The target is a putative acetyltransferase from Alphaproteobacteria.

Target sequence: MNPKLVVERARADEAPIIANLMQLYFHDFSALWFDREAEGELGPDGRYADYPCLDAYWREPERTPWLFRIKGLPVGFALVNDHAHSPTPVDRAVAEFFVVRKHRRKGVGEAAAHALFASAWGVWEAAVVRRNTGALAFWRRAVARYPGVRDIVEEDRRDAQWDGAVLRFRVG

Starting binder sequence: MSDRRKRRELLELLDEVAYKYSGPKYVFIYKELKEALDAGDFERFGRIFKKYYPKYFEEAKEILES

Modelled complex:
Amino acid sequence: MNPKLVVERARADEAPIIANLMQLYFHDFSALWFDREAEGELGPDGRYADYPCLDAYWREPERTPWLFRIKGLPVGFALVNDHAHSPTPVDRAVAEFFVVRKHRRKGVGEAAAHALFASAWGVWEAAVVRRNTGALAFWRRAVARYPGVRDIVEEDRRDAQWDGAVLRFRVG
Amino acid sequence: MSDRRKRRELLELLDEVAYKYSGPKYVFIYKELKEALDAGDFERFGRIFKKYYPKYFEEAKEILES
Repeated sequence: MNPKLVVERARADEAPIIANLMQLYFHDFSALWFDREAEGELGPDGRYADYPCLDAYWREPERTPWLFRIKGLPVGFALVNDHAHSPTPVDRAVAEFFVVRKHRRKGVGEAAAHALFASAWGVWEAAVVRRNTGALAFWRRAVARYPGVRDIVEEDRRDAQWDGAVLRFRVG
Repeated sequence: MSDRRKRRELLELLDEVAYKYSGPKYVFIYKELKEALDAGDFERFGRIFKKYYPKYFEEAKEILES
């Protein structure tokens, strides 16, 4: 049976599901820490820090929270907003994006990304930290393969706010 | 201004700015800044804030020096 990916806006009562997936996401990302002052420790409860202002994703229209499911079970999440690392405004940015390891490399991530792009027309950004070469390869492919994508620009940023690639592109 | 009012205003600024940055790195930077405010360590707050939120440091500086 071929699994069927479902990408939907997360309801407010689903915030705990995203918070749990966030812990897996932080652990994956922890291999990429660069700065001892910013390096996270687990708290006394054995958890990484909570995502600040997560609840704003259910109050502010420019912030949209997403869950990815296969056969009714969560396999990932995304947070989309309108804040960019580039110096010019964007309409949307992929702020956080995560697919559980079991479901990687089978097109789930790309299908989820395309569903996000389909949700809003305009200028989009995906920014990738320098050490995350796998994510950069993923975003390059996902963006290039999105039907009707235009004006793809990739910048190499090396400043205090972002060290890595910033992909900017137009949808719709 | 009192240290309590200064802490409150810096936390309000931090919460306003934090949503503009993404990725787990900035989650941990937020935690460190919050801990500095909770401890009343405004020098440490200013140093970290200037490093990671330089675009907004003049606003923080005005509060720090008030």

All structures and binding effects described here are predicted by computation, not measured.

## Step 1: Positions 20, 24 and 52

The binder receives three swaps: lysine 20 to glutamate, proline 24 to asparagine and tyrosine 52 to histidine. Lys20 contacts target His83, Pro24 rests against target Tyr25, Phe26 and Phe29, and Tyr52 grazes target Gln161.

Following these swaps, the binder is predicted to bind far more weakly than the incumbent, the best design so far. No reliable bound structure emerges. Polar asparagine may suit the aromatic patch poorly, although its effect is not isolated.

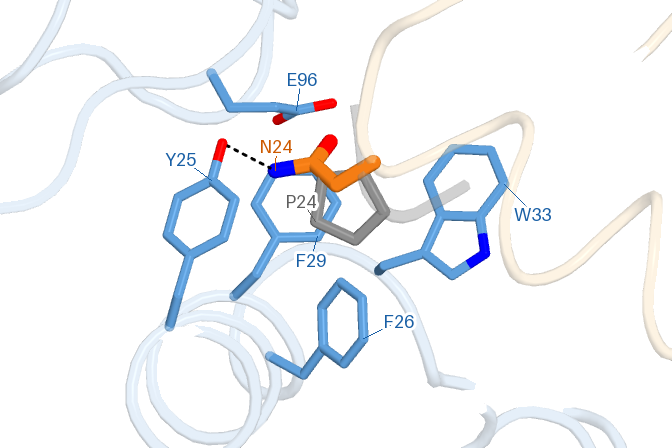
Proline 24 to asparagine near target Tyr25, Phe26 and Phe29, with the old side chain gray, the new one orange and target residues blue. Here and below, any dashes link polar atoms that lie close in one sampled model; some don't hold up in repeat predictions, and the text doesn't count them.

## Step 2: Positions 22 and 52

The binder swaps are serine 22 to tyrosine and tyrosine 52 to asparagine. Ser22 lies in a loop against target Ala95, while Tyr52, in helix 3, skims target Gln161.

Predicted affinity stands about level with that of the incumbent, which is retained. Tyr22 keeps the Ala95 contact and hydrogen-bonds to target His85, and Asn52 brushes target Ala160. Position 22 appears to have room for a ring.

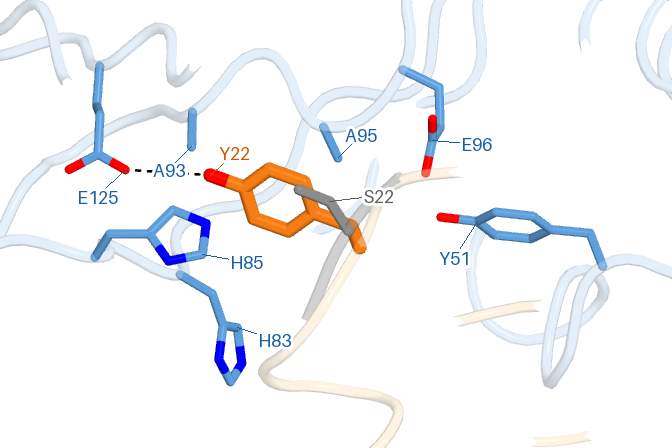
Serine 22 to tyrosine near target His85 and Ala95.

## Step 3: Positions 27, 47 and 55

This step changes binder valine 27 to methionine, arginine 47 to proline and lysine 55 to glutamate. Val27 nestles among target Phe26, Ala49, Tyr51 and Pro52. Arg47 has no lasting partner, and Lys55 lightly meets target Gln161.

The result is likely a poorer binder than the incumbent, and its placement is uncertain. Methionine may be too long for the valine site, or proline may disrupt helix 3.

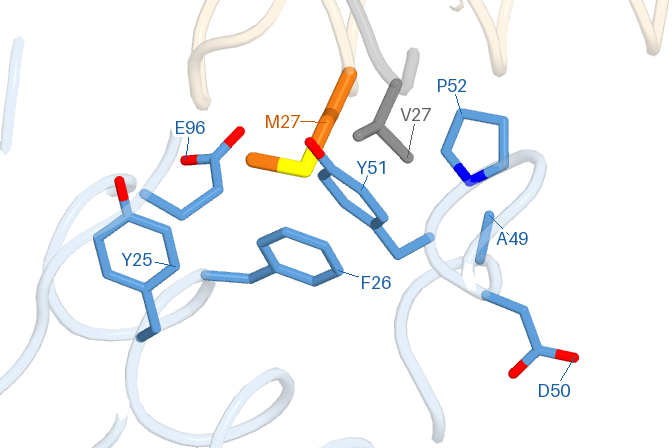
Valine 27 to methionine among target Phe26, Ala49, Tyr51 and Pro52.

## Step 4: Positions 30 and 46

The binder swaps are tyrosine 30 to histidine and glycine 46 to alanine. Tyr30, in helix 2, leans on target Pro52, while Gly46 makes no consistent target contact.

The pair helps predicted binding, and this design becomes the incumbent. His30 keeps the Pro52 contact, Ala46 stays off the interface, and binder Ile48 now reaches target Glu37. Alanine may stabilize helix 3, but neither swap can be credited alone.

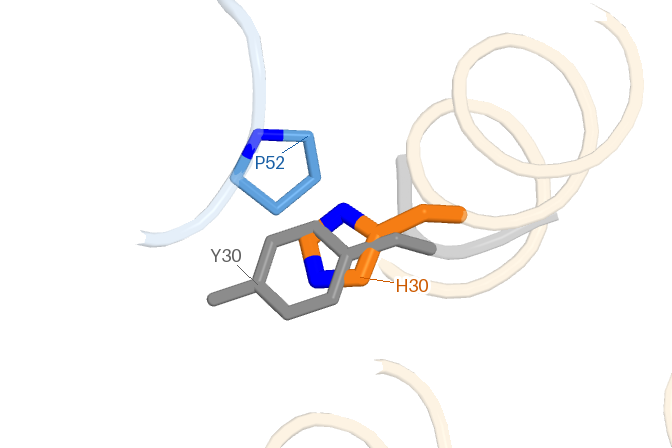
Tyrosine 30 to histidine beside target Pro52.

## Step 5: Positions 19, 25 and 26

Here the binder changes are tyrosine 19 to phenylalanine, lysine 25 to tyrosine and tyrosine 26 to leucine. Tyr19 hydrogen-bonds to target Glu60 and, through backbone, Arg63. Lys25 lies along target Phe29 and Trp33, and Tyr26 brushes target Ala160, Gln161 and Trp162.

With these swaps, the binder is expected to bind far more weakly, and no dependable complex is obtained. A rigid ring may fit poorly where flexible Lys25 lay, though the other swaps could contribute.

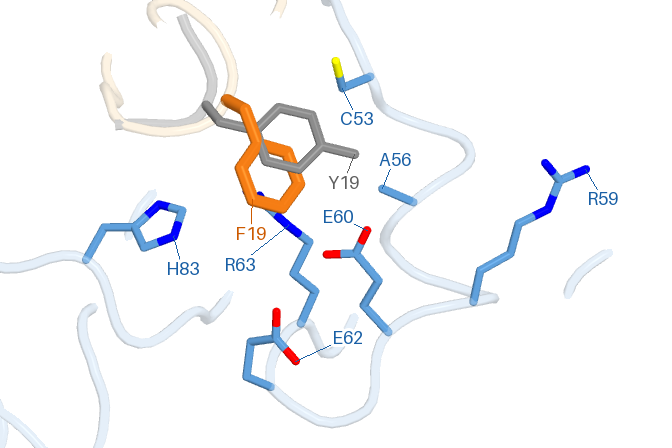
Tyrosine 19 to phenylalanine near target Glu60 and Arg63.

## Step 6: Position 32

The sole swap is binder glutamate 32 to alanine. Glu32, in helix 2, sits against Glu37 and Ala38 in an acidic target loop.

Computed affinity rises above that of the incumbent, and the swap is carried forward. Ala32 retains the Ala38 contact. Binder Arg44 gains a hydrogen bond to the Glu37 backbone, and binder Phe28 and Ile29 reach target Ser30 and Trp33, respectively, while binder Pro54 leaves target Ala160. Removing a negative charge probably relieves repulsion, and the small side chain may allow a closer approach.

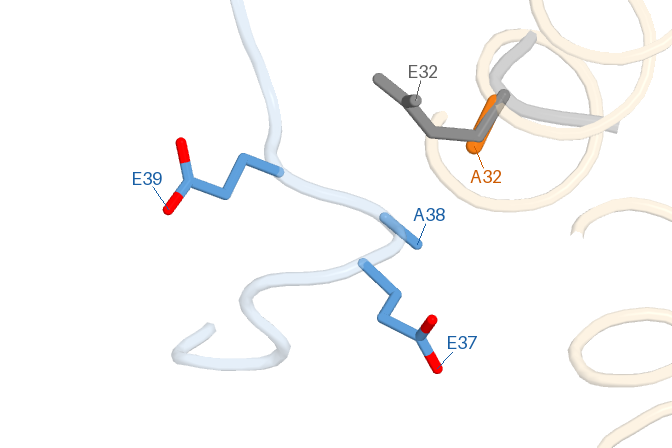
Glutamate 32 to alanine beside target Glu37, Ala38 and Glu39.

## Step 7: Positions 21, 22 and 52

The binder swaps are tyrosine 21 to tryptophan, serine 22 to aspartate and tyrosine 52 to lysine. Tyr21 touches target Gln161, and Ser22 contacts target Ala95 and hydrogen-bonds to Asn81. Tyr52 now lies against target Trp33 and hydrogen-bonds to Asp35.

This variant is likely a far poorer binder than the incumbent, with no trustworthy bound arrangement. Added bulk at 21, a charge at 22 or loss of the ring at 52 could each be responsible.

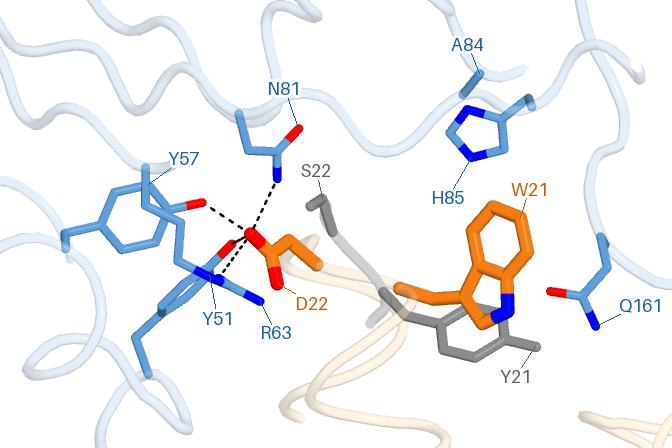
Serine 22 to aspartate and tyrosine 21 to tryptophan near target Asn81, His85 and Gln161.

## Step 8: Positions 4, 9 and 20

Three swaps fall in binder helix 1: arginine 4 to glutamate, glutamate 9 to arginine and lysine 20 to tyrosine. Of the old residues, only Lys20 engages the target, through a backbone hydrogen bond to His83.

Together they improve predicted binding, giving a new incumbent. Tyr20 rests against His83 in place of that bond, while Glu4 and Arg9 remain off the interface. Contact between the rings is a plausible cause, but the other swaps may act on the helix itself.

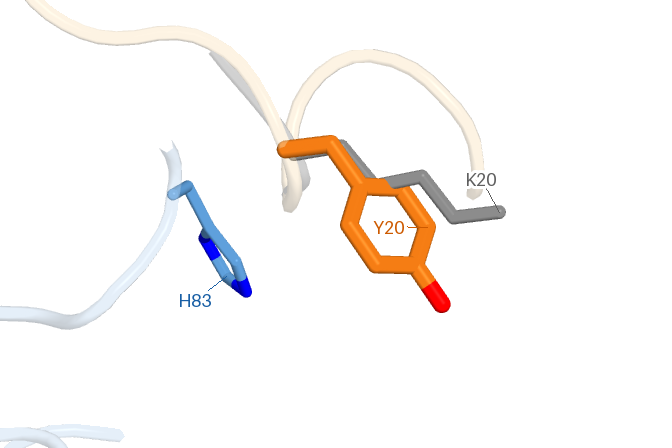
Lysine 20 to tyrosine beside target His83.

## Step 9: Positions 27, 28 and 51

This step changes binder valine 27 to leucine, phenylalanine 28 to isoleucine and lysine 51 to glutamine. Val27 contacts target Phe26, Tyr51 and Pro52, and Phe28 sits among target Phe26, Phe29, Ser30, Trp33, Gly40 and Tyr48. Lys51 forms a salt bridge with target Asp35.

After these swaps, modelled binding is far weaker, and the binder cannot be placed reliably. The pockets may be selective for shape as well as hydrophobicity, although the loss of Lys51's charge could also matter.

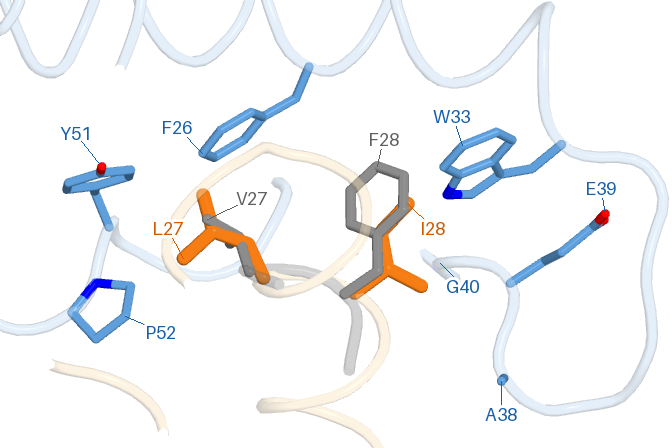
Phenylalanine 28 to isoleucine and valine 27 to leucine near target Phe26, Trp33, Tyr51 and Pro52.

## Step 10: Positions 24, 26 and 32

The swaps, all in binder helix 2, are proline 24 to lysine, tyrosine 26 to tryptophan and alanine 32 to isoleucine. Pro24 meets target Tyr25, Phe26 and Phe29. Tyr26 touches target Trp162 and hydrogen-bonds to the Gln161 backbone, and Ala32 abuts target Ala38.

Predicted affinity falls far below that of the incumbent, and the bound structure is uncertain. Each replacement is larger, so crowding is plausible, as is a cost for placing lysine's charge against aromatic rings.

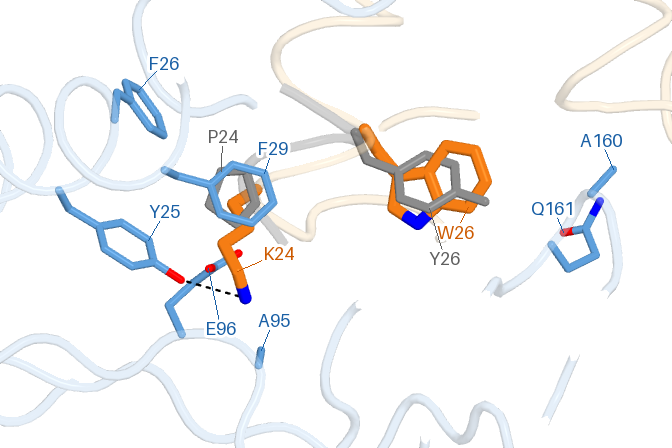
Proline 24 to lysine and tyrosine 26 to tryptophan near target Tyr25, Phe26, Phe29 and Gln161.

## Step 11: Positions 19, 29 and 57

The binder swaps are tyrosine 19 to lysine, isoleucine 29 to alanine and phenylalanine 57 to tryptophan. Tyr19 contacts target Cys53 and His83 and hydrogen-bonds to Glu60 and Arg63. Ile29 touches target Trp33, while Phe57, in helix 4, is off the interface.

The combination is likely a better binder and replaces the incumbent. Lys19 keeps Cys53 and makes backbone hydrogen bonds with Arg63 and His83, Ala29 grazes target Ala38, and Trp57 finds no partner. Binder Lys25 reaches target Val129 but loses its bonds to the Ala160 and Gln161 backbone. Binder Phe28 trades target Trp33 for Glu39, and binder Tyr52 hydrogen-bonds to Trp33. These mixed changes do not clearly explain the gain.

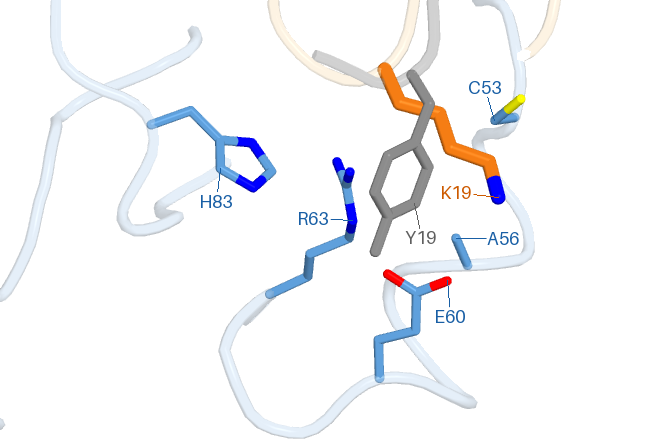
Tyrosine 19 to lysine near target Cys53, Glu60, Arg63 and His83.

## Step 12: Positions 22, 28 and 47

Here the binder changes are serine 22 to asparagine, phenylalanine 28 to arginine and arginine 47 to methionine. Ser22 touches target Ala95, Phe28 fills the pocket lined by target Phe26, Phe29 and Tyr48, and Arg47 now forms a salt bridge with target Glu37.

These swaps greatly hurt predicted binding, and the binder shifts position. Asn22 hydrogen-bonds to target Tyr51, Arg28 to the backbone of target Glu41, and Met47 loses contact. Binder Lys25 leaves target Phe29, Val129 and Trp162. The new polar contacts probably cannot replace a buried ring and a salt bridge.

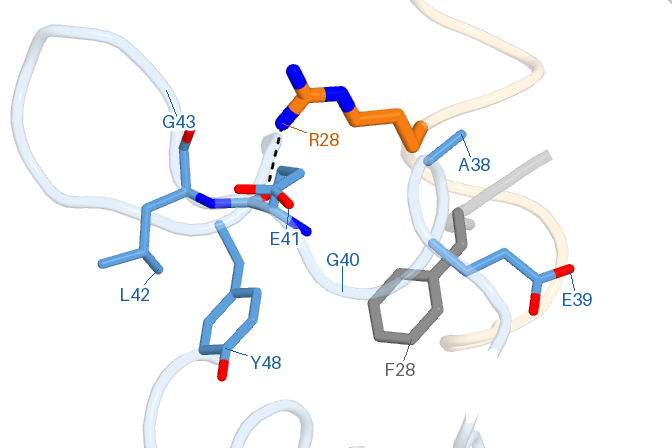
Phenylalanine 28 to arginine near target Gly40, Glu41 and Tyr48.

## Step 13: Position 25

The swap is binder lysine 25 to proline. Lys25 extends along target Phe29, Trp33, Val129 and Trp162.

Following this swap, the binder is predicted to bind more weakly. Pro25 keeps only Phe29 and Trp33. Binder Tyr26 loses target Trp162, and binder Phe28 gives up target Phe29 and Ser30 while regaining Trp33. Proline probably lacks the necessary reach and may alter how helix 2 sits.

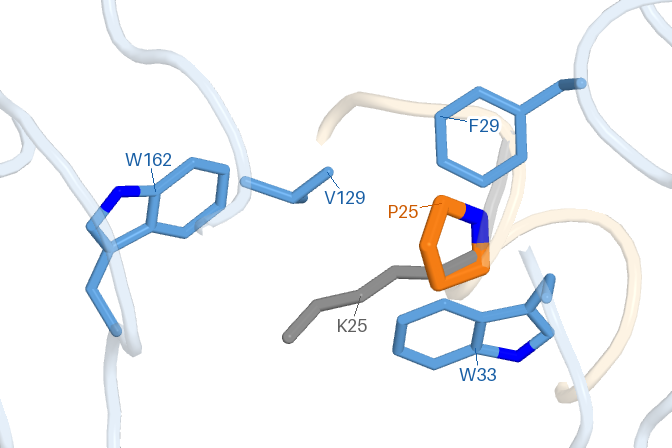
Lysine 25 to proline among target Phe29, Trp33, Val129 and Trp162.

## Step 14: Position 31

The swap is binder lysine 31 to alanine. Lys31, in helix 2, rests on target Ala49.

Expected affinity is about level with that of the incumbent, which stays. Ala31 only skims Ala49, and binder Lys25 loses target Val129, suggesting that neither contact contributes much.

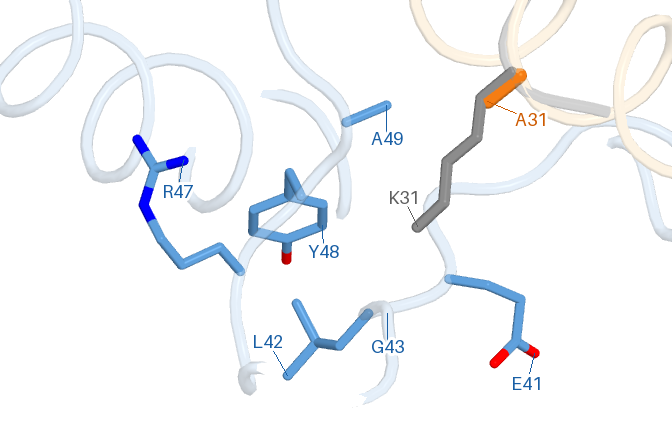
Lysine 31 to alanine near target Tyr48 and Ala49.

## Step 15: Positions 23 and 32

The binder swaps are glycine 23 to alanine and alanine 32 to methionine. Gly23, just before helix 2, makes a backbone hydrogen bond to target Glu96, and Ala32 touches target Ala38.

The outcome is likely a far poorer binder than the incumbent. Ala23 keeps the bond and Met32 adds target Glu39, but binder Lys25 loses target Trp162 and binder Phe28 loses target Ser30 and Glu39. Extra bulk at either position may displace helix 2.

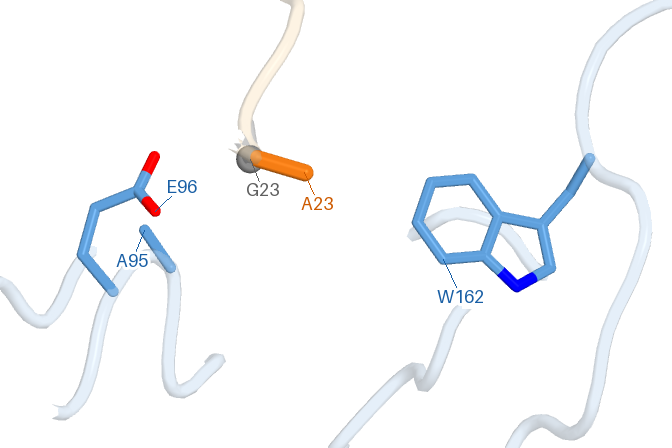
Glycine 23 to alanine near target Ala95, Glu96 and Trp162.

## Step 16: Position 44

The swap is binder arginine 44 to lysine. Arg44, in helix 3, now only grazes target Glu37.

This leaves predicted binding essentially unchanged, and the incumbent is retained. Lys44 makes similarly slight contact, so either positive side chain appears adequate.

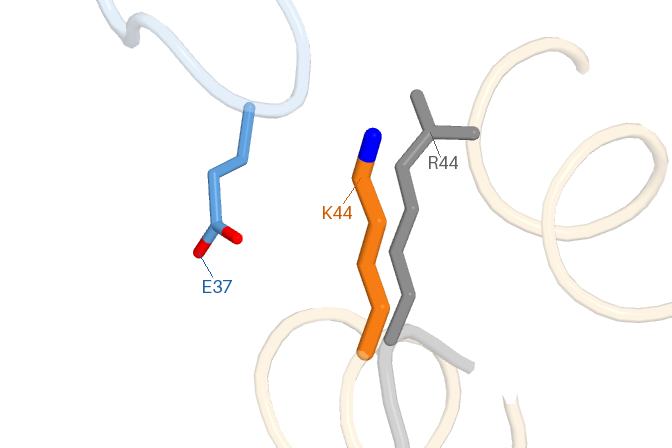
Arginine 44 to lysine beside target Glu37.

## What the target favors

The best design comes from step 11, carries the swaps of steps 4, 6, 8 and 11, and is predicted to bind far more strongly than the starting binder.

Final binder sequence: MSDERKRRRLLELLDEVAKYYSGPKYVFAHKALKEALDAGDFERFARIFKKYYPKYWEEAKEILES

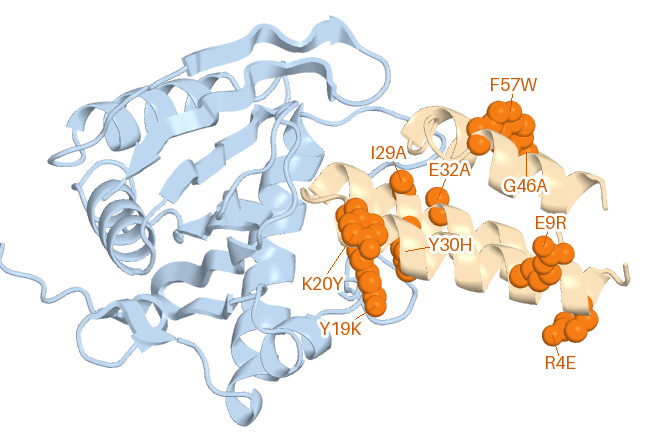
The final complex, with the target pale blue, the binder pale orange and side chains that differ from the start as orange spheres.

The predictions favor an interface centered on binder helix 2. Compact Pro24 and Val27 and aromatic Phe28 fit the target's aromatic surface around Phe26 and Phe29, while long, flexible Lys25 and the ring of Tyr26 reach Trp162. Just upstream, binder Lys19 and Tyr20 engage the target's His83 region, and Gly23 bonds to Glu96.

Along the target's acidic loop, the predictions favor a small, uncharged residue at binder position 32. Positive Arg47 and Lys51 pair with target Glu37 and Asp35, and binder Tyr52 hydrogen-bonds to Trp33 and Asp35. Binder positions 31 and 44 tolerate the substitutions tried.

Glutamate at binder position 32 and proline at 25 are disfavored individually. Added bulk at 23, 27 or 32, polar residues at 24 and loss of the ring at 28 also appear best avoided, although that evidence comes only from combined swaps.